Engineer: The target is a Fido domain-containing protein from Oscillatoriales: MAIFTTFLLTFNTFVDRLIALHHQHKQRNILPEIEAAWLHHRFTQIHPFQDGNGRLARCLASLIFIQAGWFPLAVTRDDRAVYIHASEQADRGDLSWLVKLFAKKALPTLLLYRL

The starting minibinder is: DEEDRRFYKYLLILLFLVLIIERRRRRRGGGEDEEEEEDEDEEILQRAQMRIRAAYRSGDDDGEDLFDAFADDDEDDEELKELFKAMLD

The predicted pose of the binder on its target:
């Protein structure tokens, strides 16, 4: 209990930081696919867990899509090579590949909704 | 504000669901069937995300019910479940 509680308190502080960043991005009218890519990358850089960080980063990005009124982000098996490359490029300071992938995943939603 | 509180809640739900999935994966171990198990885990997460999207659109708050639908009554998960529920409040 105590070890788990201490760990979760630290993670709760991290989650609060994520929410504050999300709020700032909304105030600046950052495009959802750009914010999703940025938060995904920041989460993977922080790497708070032993396993599951990529899955959590994708869930965080997907929640940005959902809040924007879009269908959830889905990175499929066919996207895997592009996604891994984009993540590696983000680690080198080039987020554009990840933004392009997420923007591509948003197109079917935008065309369907005629936004 | 209210939108930030909803975002926080659904982020926590997805977080704890992923943590449960990853703990179950570690107990199963890796293997040659990892690709099929990964697809099953992703399907679970996609269903949860679609239910979250539906909750956003309807304005109803059933996040605790969503979490309970995907979490088993596993003794190893009890501390995680209790802490999740405490953080929702």
């Amino acid at each position: 209990m105590a070890i788990f509680t201490t760990f979760l308190l630290t993670f709760n502080t991290f989650v609060d930081r994520l929410i504050a960043l999300h709020h700032q991005h909304k105030q600046r009218n950052i495009l959802p696919e750009i914010e999703a890519a940025w938060l995904h990358h920041r989460f993977t850089q922080i790497h708070p867990f032993q396993d599951g960080n990529g899955r959590l980063a994708r869930c965080l990005a997907s929640l940005i899509f959902i809040q924007a009124g879009w269908f959830p982000l889905a990175v499929t098996r066919d996207d895997r090579a592009v996604y891994i490359h984009a993540s590696e490029q983000a680690d080198r300071g080039d987020l554009s590949w990840l933004v392009k992938l997420f923007a591509k995943k948003a197109l079917p939603t935008l065309l369907l909704y005629r936004l | 504000d209210e939108e930030d509180r909803r975002f926080y809640k659904y982020l926590l739900i997805l977080l704890f669901l992923v943590l449960i999935i990853e703990r179950r994966r570690r107990r199963r171990g890796g293997g040659e069937d990892e690709e099929e198990e990964e697809d099953e885990d992703e399907e679970i997460l996609q269903r949860a995300q679609m239910r979250i999207r539906a909750a956003y659109r309807s304005g109803d708050d059933d996040g605790e019910d969503l979490f309970d639908a995907f979490a088993d009554d596993d003794e190893d998960d009890e501390e995680l479940k209790e802490l999740f529920k405490a953080m929702l409040d």

Analyst: All structures and effects here are computed predictions, plausible but unverified by measurement.

Engineer: True or false: F7Y+E22S+E35N is predicted to cost the binder some binding.

Analyst: True, predicted binding is lost, so the starting design stays. In binder helix 1, Tyr7 loses phenylalanine's contacts with target His22 and Ile64, and Ser22 gives up a salt bridge to target Arg55. In helix 2, Asn35 trades a salt bridge with target Arg77 for hydrogen bonds. Any of these could contribute.

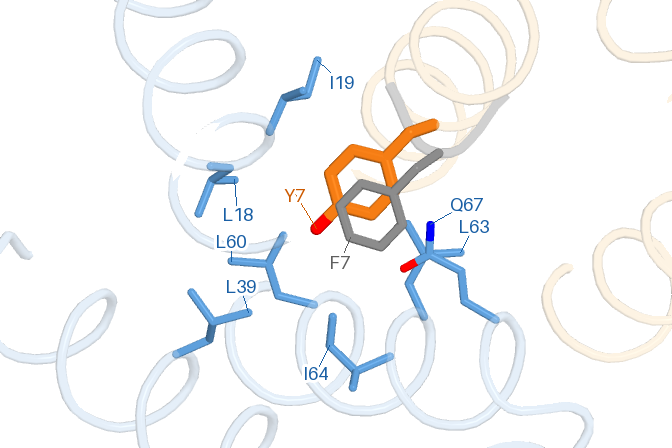
F7Y near target Ile19, Leu63, Ile64 and Gln67, with the old side chain gray, the new one orange and target residues blue. Here and below, any dashes link polar atoms that lie close in one sampled model; a bond that most other predictions lack is treated as absent in the text.

Engineer: Say whether Y8L+R53V+L83V raises predicted binding.

Analyst: It doesn't; predicted binding is flat, and we keep the start. Binder Leu8 cannot make tyrosine's hydrogen bond to target Asn12. Binder Val53 loses a hydrogen bond to the backbone of target Trp70 but still touches Ile66, and Val83 retains target Leu8 while releasing Phe4. These contacts seem dispensable.

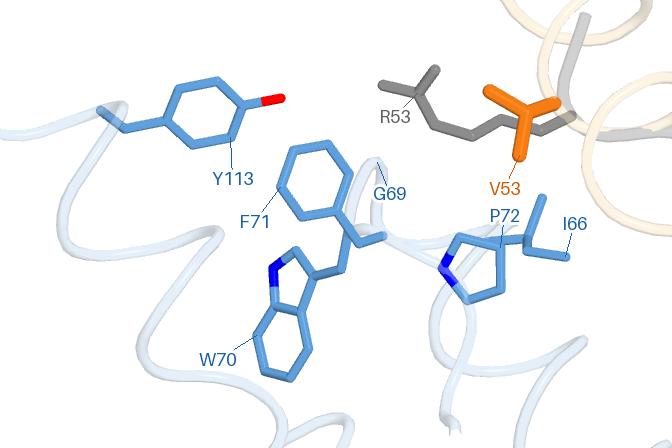
R53V beside target Ile66, Trp70, Phe71 and Pro72.

Engineer: Does L19Q+Q46Y+L83Q sacrifice predicted binding strength?

Analyst: No, predicted strength improves, making this the best design so far. Binder Tyr46 replaces a hydrogen bond to the backbone of target Leu73 with packing against Pro72 and Ala74, a nonpolar surface that may suit a ring. Binder Gln19 only grazes target Phe49, where leucine packed, and Gln83 keeps target Phe4 but loses Leu8. No mutation can claim the gain alone.

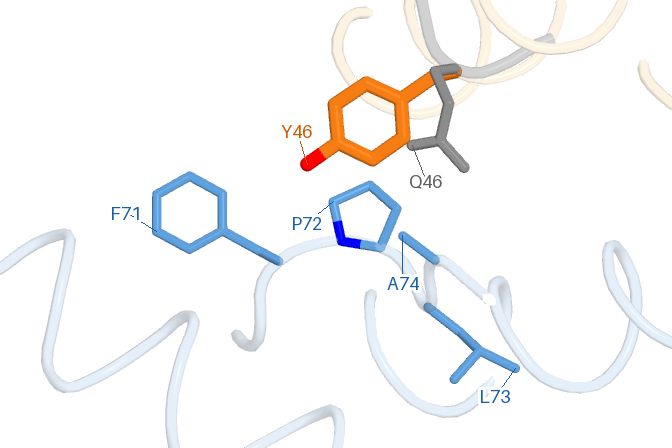
Q46Y beside target Pro72, Leu73 and Ala74.

Engineer: How does E3F+L15E+I52G change predicted affinity?

Analyst: It probably lowers it sharply, so the set is dropped. Binder Glu15 puts a charge where leucine sat among target Phe7, Phe11, Phe49 and Leu56, and stripping water from a carboxylate is costly. Binder Phe3 also loses a salt bridge to target Lys26, while Gly52 leaves target Ile66 and may loosen its own helix.

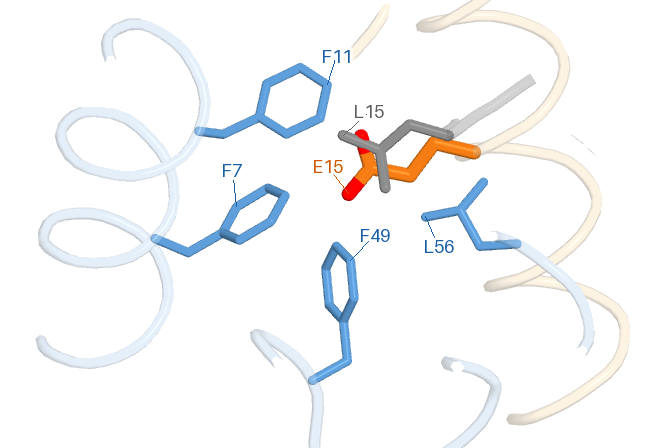
L15E among target Phe7, Phe11, Phe49 and Leu56.

Engineer: True or false: E38D+M50I+R53Y would weaken modelled binding.

Analyst: False; modelled binding is retained, with no gain to carry forward. Binder Asp38 switches its salt bridge from target Arg80 to Arg55. Binder Ile50 loses target Phe71, while Tyr53 lies across target Ile66, Trp70, Phe71 and Pro72 without arginine's hydrogen bond. The exchanges may balance.

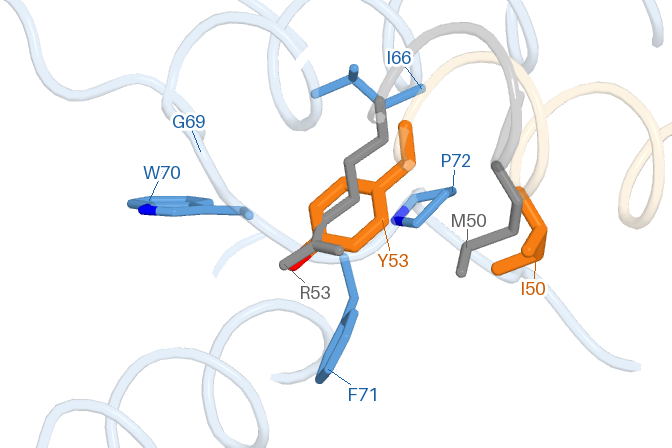
R53Y and M50I beside target Ile66, Trp70, Phe71 and Pro72.

Engineer: Say whether Q49E+Y56E+M87L raises computed binding.

Analyst: It doesn't; computed binding is level, and the set is left out. Binder Glu49 keeps the hydrogen bond to target Ser62 and adds contact with Ile66. Binder Glu56 still hydrogen-bonds to target Gln67 but loses tyrosine's packing there and on Ile66. Binder Leu87 touches target Leu8, as methionine does.

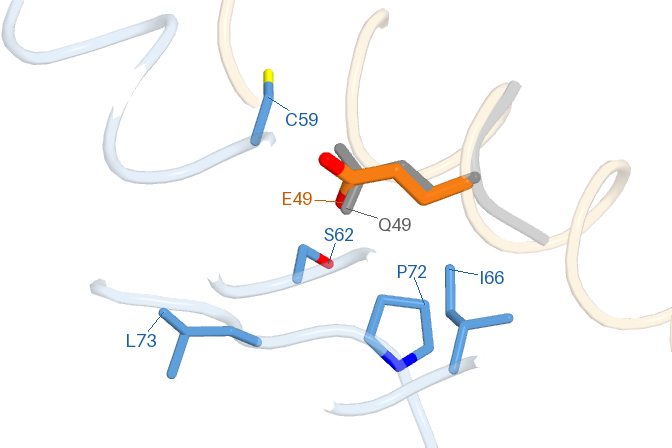
Q49E near target Ser62, Ile66 and Pro72.

Engineer: Does Y8R+L15A+F70Y sacrifice strength in the prediction?

Analyst: No, predicted strength rises, and this becomes the best design so far. Binder Arg8 keeps the hydrogen bond to target Asn12 and adds a salt bridge with Asp16. Binder Ala15 touches only target Phe11 and Leu56, while Gln19 gains a hydrogen bond to the backbone of target Asp51. That hydrophobic patch apparently accepts a smaller side chain more readily than a charged one. Binder position 70, in a loop, makes no lasting contact either way.

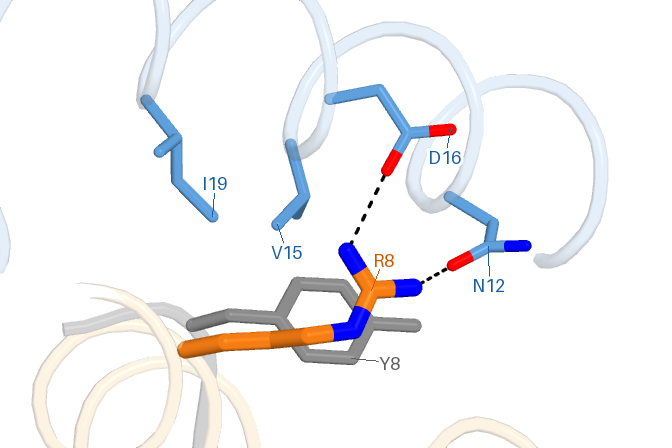
Y8R beside target Asn12, Val15, Asp16 and Ile19.

Engineer: What is E22V+L45Q+F84L expected to do to affinity?

Analyst: It probably lowers it, so we discard the set. Binder Val22 cannot pair with target Arg55. Binder Gln45 hydrogen-bonds to that arginine but loses leucine's contact with target Cys59. In binder helix 4, Phe84 spans target Phe4, Leu8, Phe11 and Phe49, whereas leucine scarcely reaches Leu8. Both polar and hydrophobic losses may count.

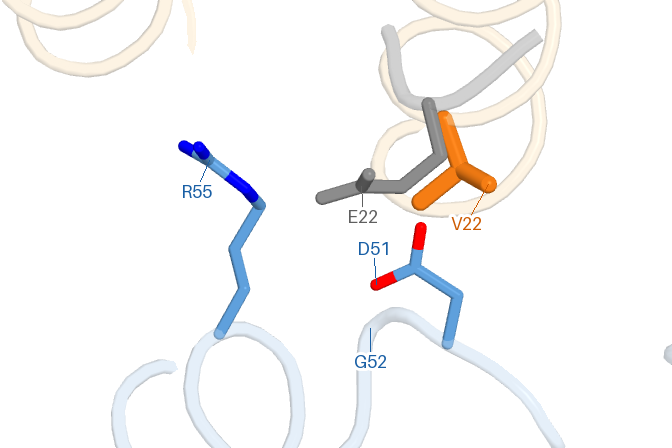
E22V near target Asp51, Gly52 and Arg55.

Engineer: True or false: L11I+E22D+R53L would cost some predicted binding.

Analyst: False; predicted binding holds, and the best design so far stands. Binder Ile11 preserves packing on target Phe11, Val15 and Leu60. Binder Asp22, though shorter, keeps the salt bridge to target Arg55. Binder Leu53 covers target Ile66 and Phe71, again suggesting that arginine's hydrogen bond is optional.

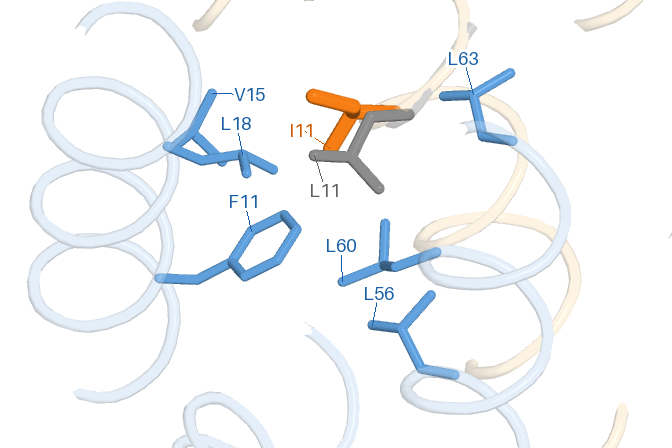
L11I among target Phe11, Val15 and Leu60.

Engineer: Say whether E22Y+F84V+M87F raises modelled binding.

Analyst: It doesn't; the model has it falling, so none is kept. Binder Tyr22 loses target Arg55 and Gly52. Binder Val84 retains only target Phe4, and Phe87, despite its size, loses methionine's contacts with target Phe11 and Asn12. Binder positions 22 and 84 have again changed together, so their effects remain entangled.

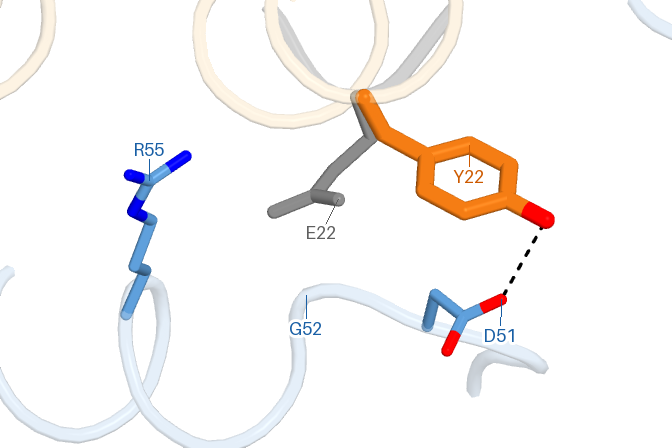
E22Y near target Asp51, Gly52 and Arg55.

Engineer: Does L11Y+L12M+E22Q give up any predicted strength?

Analyst: No, predicted strength is preserved, though the set isn't adopted. Binder Tyr11 extends to target Leu18 and Leu63, and Met12 reaches target Asn12, without a net benefit. Binder Gln22 replaces the salt bridge to target Arg55 with a hydrogen bond, suggesting that a polar link may suffice without the charge.

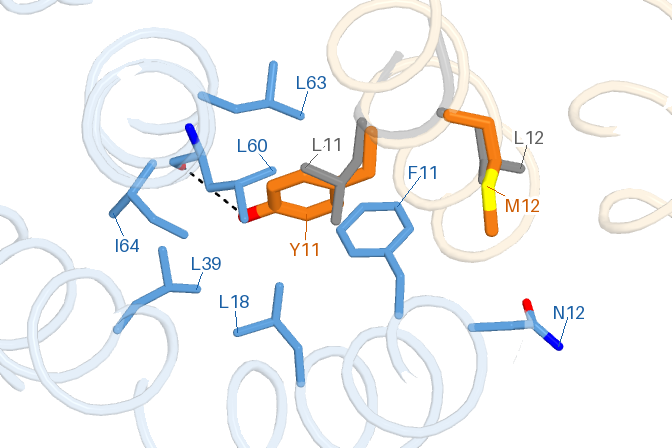
L11Y and L12M near target Phe11, Asn12, Leu18, Leu60 and Leu63.

Engineer: How does R8T+L14R+E42N change computed affinity?

Analyst: It probably lowers it greatly, and the set is rejected. The model cannot place the binder reliably, so only the old contacts are informative: binder Arg8 with target Asn12 and Asp16, Leu14 with target Cys59, and Glu42 with target Arg55. A bulky, charged arginine may fit poorly against Cys59, but that is conjecture.

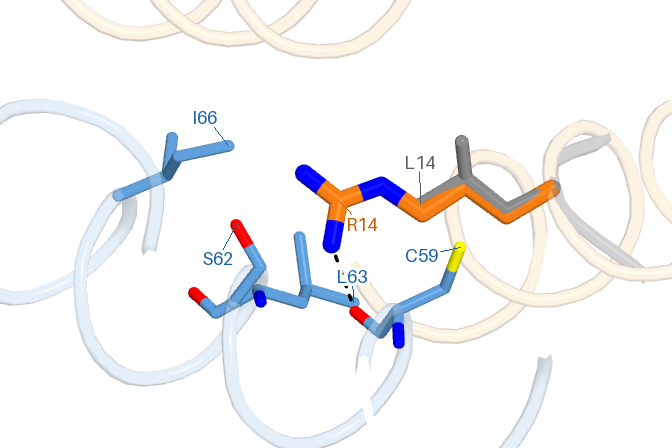
L14R near target Cys59, Ser62, Leu63 and Ile66.

Engineer: True or false: D4S+F7A+E42Q is expected to cost binding.

Analyst: False; predicted binding is retained, and the best design so far is unchanged. Yet binder Ala7 surrenders most of the ring's packing on target His22, Leu63, Ile64 and Gln67, and Ser4 hardly reaches target Ile19. Binder Gln42 loses its salt bridge to target Arg55, though Glu38 gains one and may compensate. The contacts don't explain why removing the ring is tolerated.

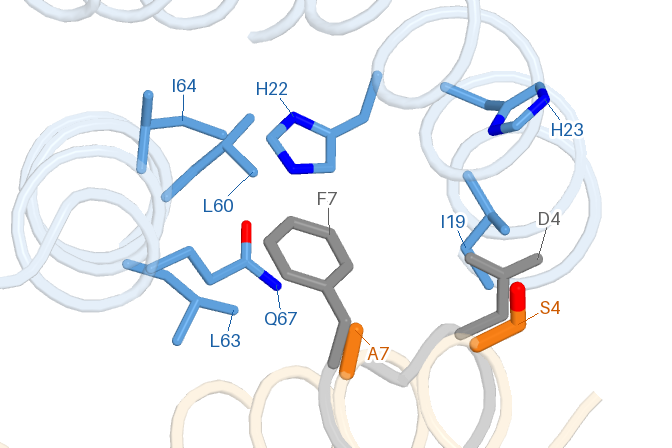
F7A and D4S near target Ile19, His22, Leu63, Ile64 and Gln67.

Engineer: Say whether D39E+R53L+Q83E raises predicted binding.

Analyst: It doesn't; the prediction is flat, so nothing carries over. Binder Glu39 maintains the salt bridge with target Arg77, and Glu83 still touches target Phe4 and Leu8. Binder Leu53 again keeps target Ile66 and Phe71 without the backbone hydrogen bond.

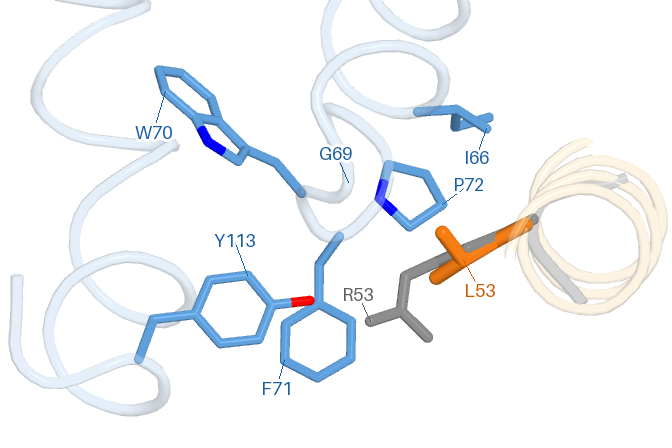
R53L beside target Ile66, Trp70 and Phe71.

Engineer: Does E35A+I52T+R53M sacrifice modelled strength?

Analyst: No, modelled strength is about equal, and the set is passed over. Binder Ala35 loses the salt bridge to target Arg77 but holds it through a backbone hydrogen bond. Binder Thr52 still meets target Ile66, and Met53 covers Ile66, Phe71 and Pro72. That surface seems to accept varied side chains.

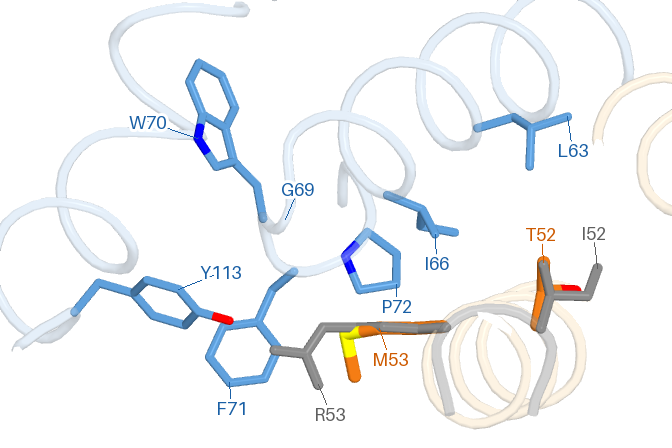
R53M and I52T beside target Ile66, Phe71 and Pro72.

Engineer: How does L12I+Q49E+M87L change predicted affinity?

Analyst: It probably raises it, giving a new best design so far. Binder Glu49 keeps target Ser62 and Pro72 and adds Ile66. Binder Leu87 matches methionine's contacts, while Ile12 draws back from target Phe11. Elsewhere, binder Ile21 gains contact with target Arg55. Q49E and M87L brought no gain alongside Y56E on an earlier design, so context seems to matter; the contacts offer no clear cause.

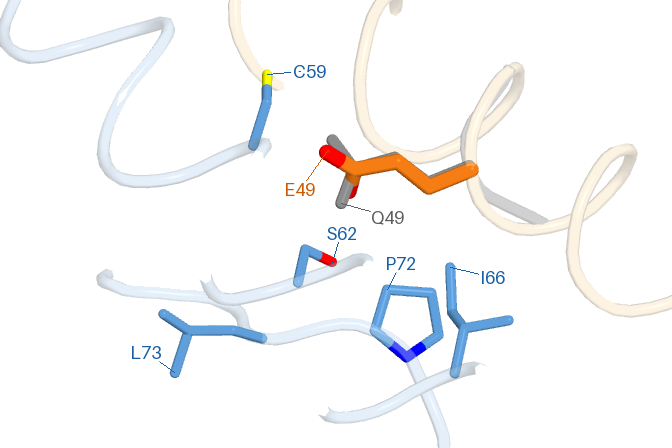
Q49E near target Ser62, Ile66 and Pro72.

Engineer: True or false: R25Y+L45A+Y46R would cost the binder predicted binding.

Analyst: True, much predicted binding is lost, and we drop the set. Binder Arg46 abandons tyrosine's place on target Pro72 and Ala74, Ala45 loses target Cys59 and most contact with Arg55, and Glu35 loses its bonds to target Arg77. Binder Tyr25 removes a positive charge near target Arg55, but lost helix 2 contacts plausibly outweigh any relief.

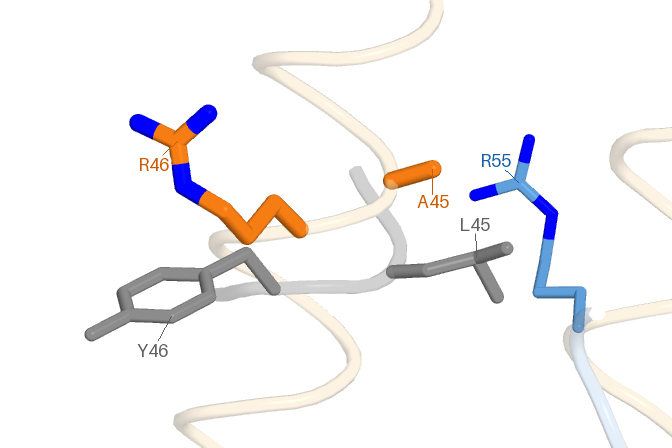
Y46R and L45A with target Arg55, the old binder overlaid on the new pose.

Engineer: Say whether Y10D+Q19L+E42D raises computed binding.

Analyst: It doesn't; computed binding falls, so these are left out. Binder Leu19 touches target Phe7 but loses Phe4, Phe49 and glutamine's hydrogen bond to the Asp51 backbone. Binder Asp42 keeps target Arg55 but loses Arg58, and Asp10 sets a charge against hydrophobic target Leu63. Each could play a part.

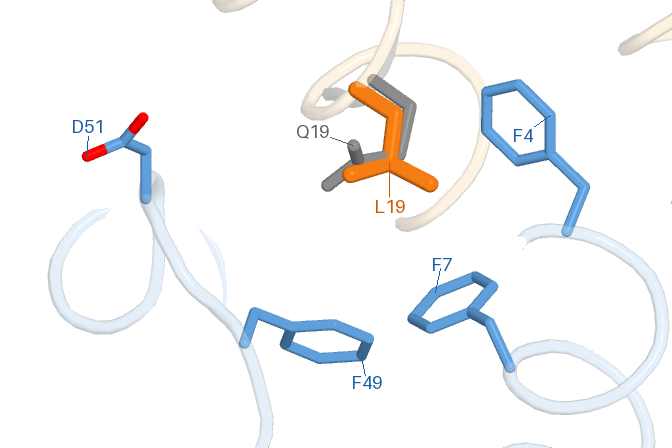
Q19L near target Phe4, Phe7, Phe49 and Asp51.

Engineer: Does Y56R+E78Q+K85Q sacrifice predicted strength?

Analyst: No, predicted strength is preserved, and the best design so far stays. Binder Arg56 trades packing on target Ile66 for contact with Gln67, including a hydrogen bond to its backbone. Binder positions 78 and 85 form no stable target contacts before or after.

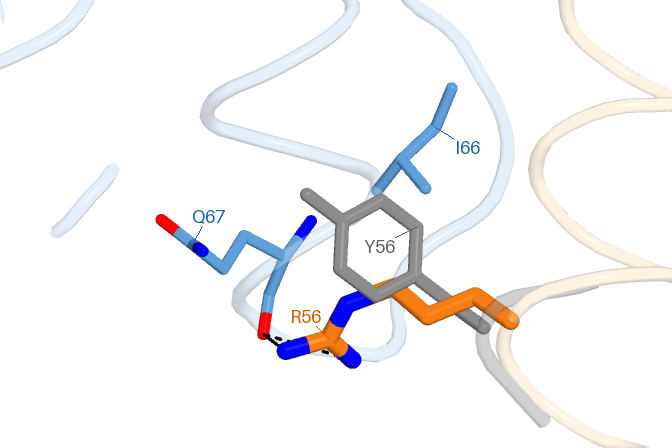
Y56R beside target Ile66 and Gln67.

Engineer: Which design is best overall?

Analyst: The one carrying Y8R+L12I+L15A+L19Q+Q46Y+Q49E+F70Y+L83Q+M87L, predicted to bind far better than the start, with a confidently modelled interface: DEEDRRFRKYLIILAFLVQIIERRRRRRGGGEDEEEEEDEDEEILYRAEMRIRAAYRSGDDDGEDLFDAYADDDEDDEELKEQFKALLD

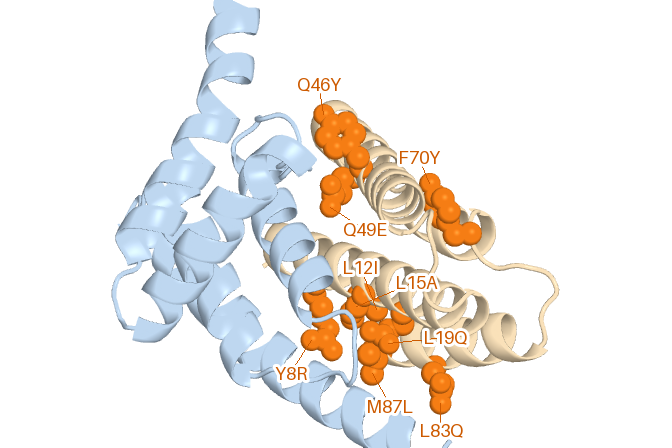
The final complex, with the target pale blue, the binder pale orange and side chains that differ from the start as orange spheres.

Engineer: What does this target want from a binder?

Analyst: Mutations came in groups, so single-position preferences are inferences. The predictions favor nonpolar packing: binder Ala15 against target Phe11 and Leu56, Leu14 and Leu45 on target Cys59, Tyr46 over target Pro72 and Ala74, and Phe84 and Leu87 around target Leu8.

They also favor well-placed polar groups: binder Arg8 toward target Asn12 and Asp16, Gln19 toward the target's Asp51 backbone, and glutamate, aspartate or glutamine at binder position 22 for target Arg55. Binder Glu49 meets target Ser62, and acids along helix 2 complement target Arg55, Arg58 and Arg77, though individual salt bridges appear expendable. Binder positions 11, 53 and 56 tolerate variety.

The predictions argue against charges at binder positions 14, 15 and 46, replacing Leu45 with small or polar residues, shrinking Phe84, and any side chain at position 22 that gives up the polar link to target Arg55.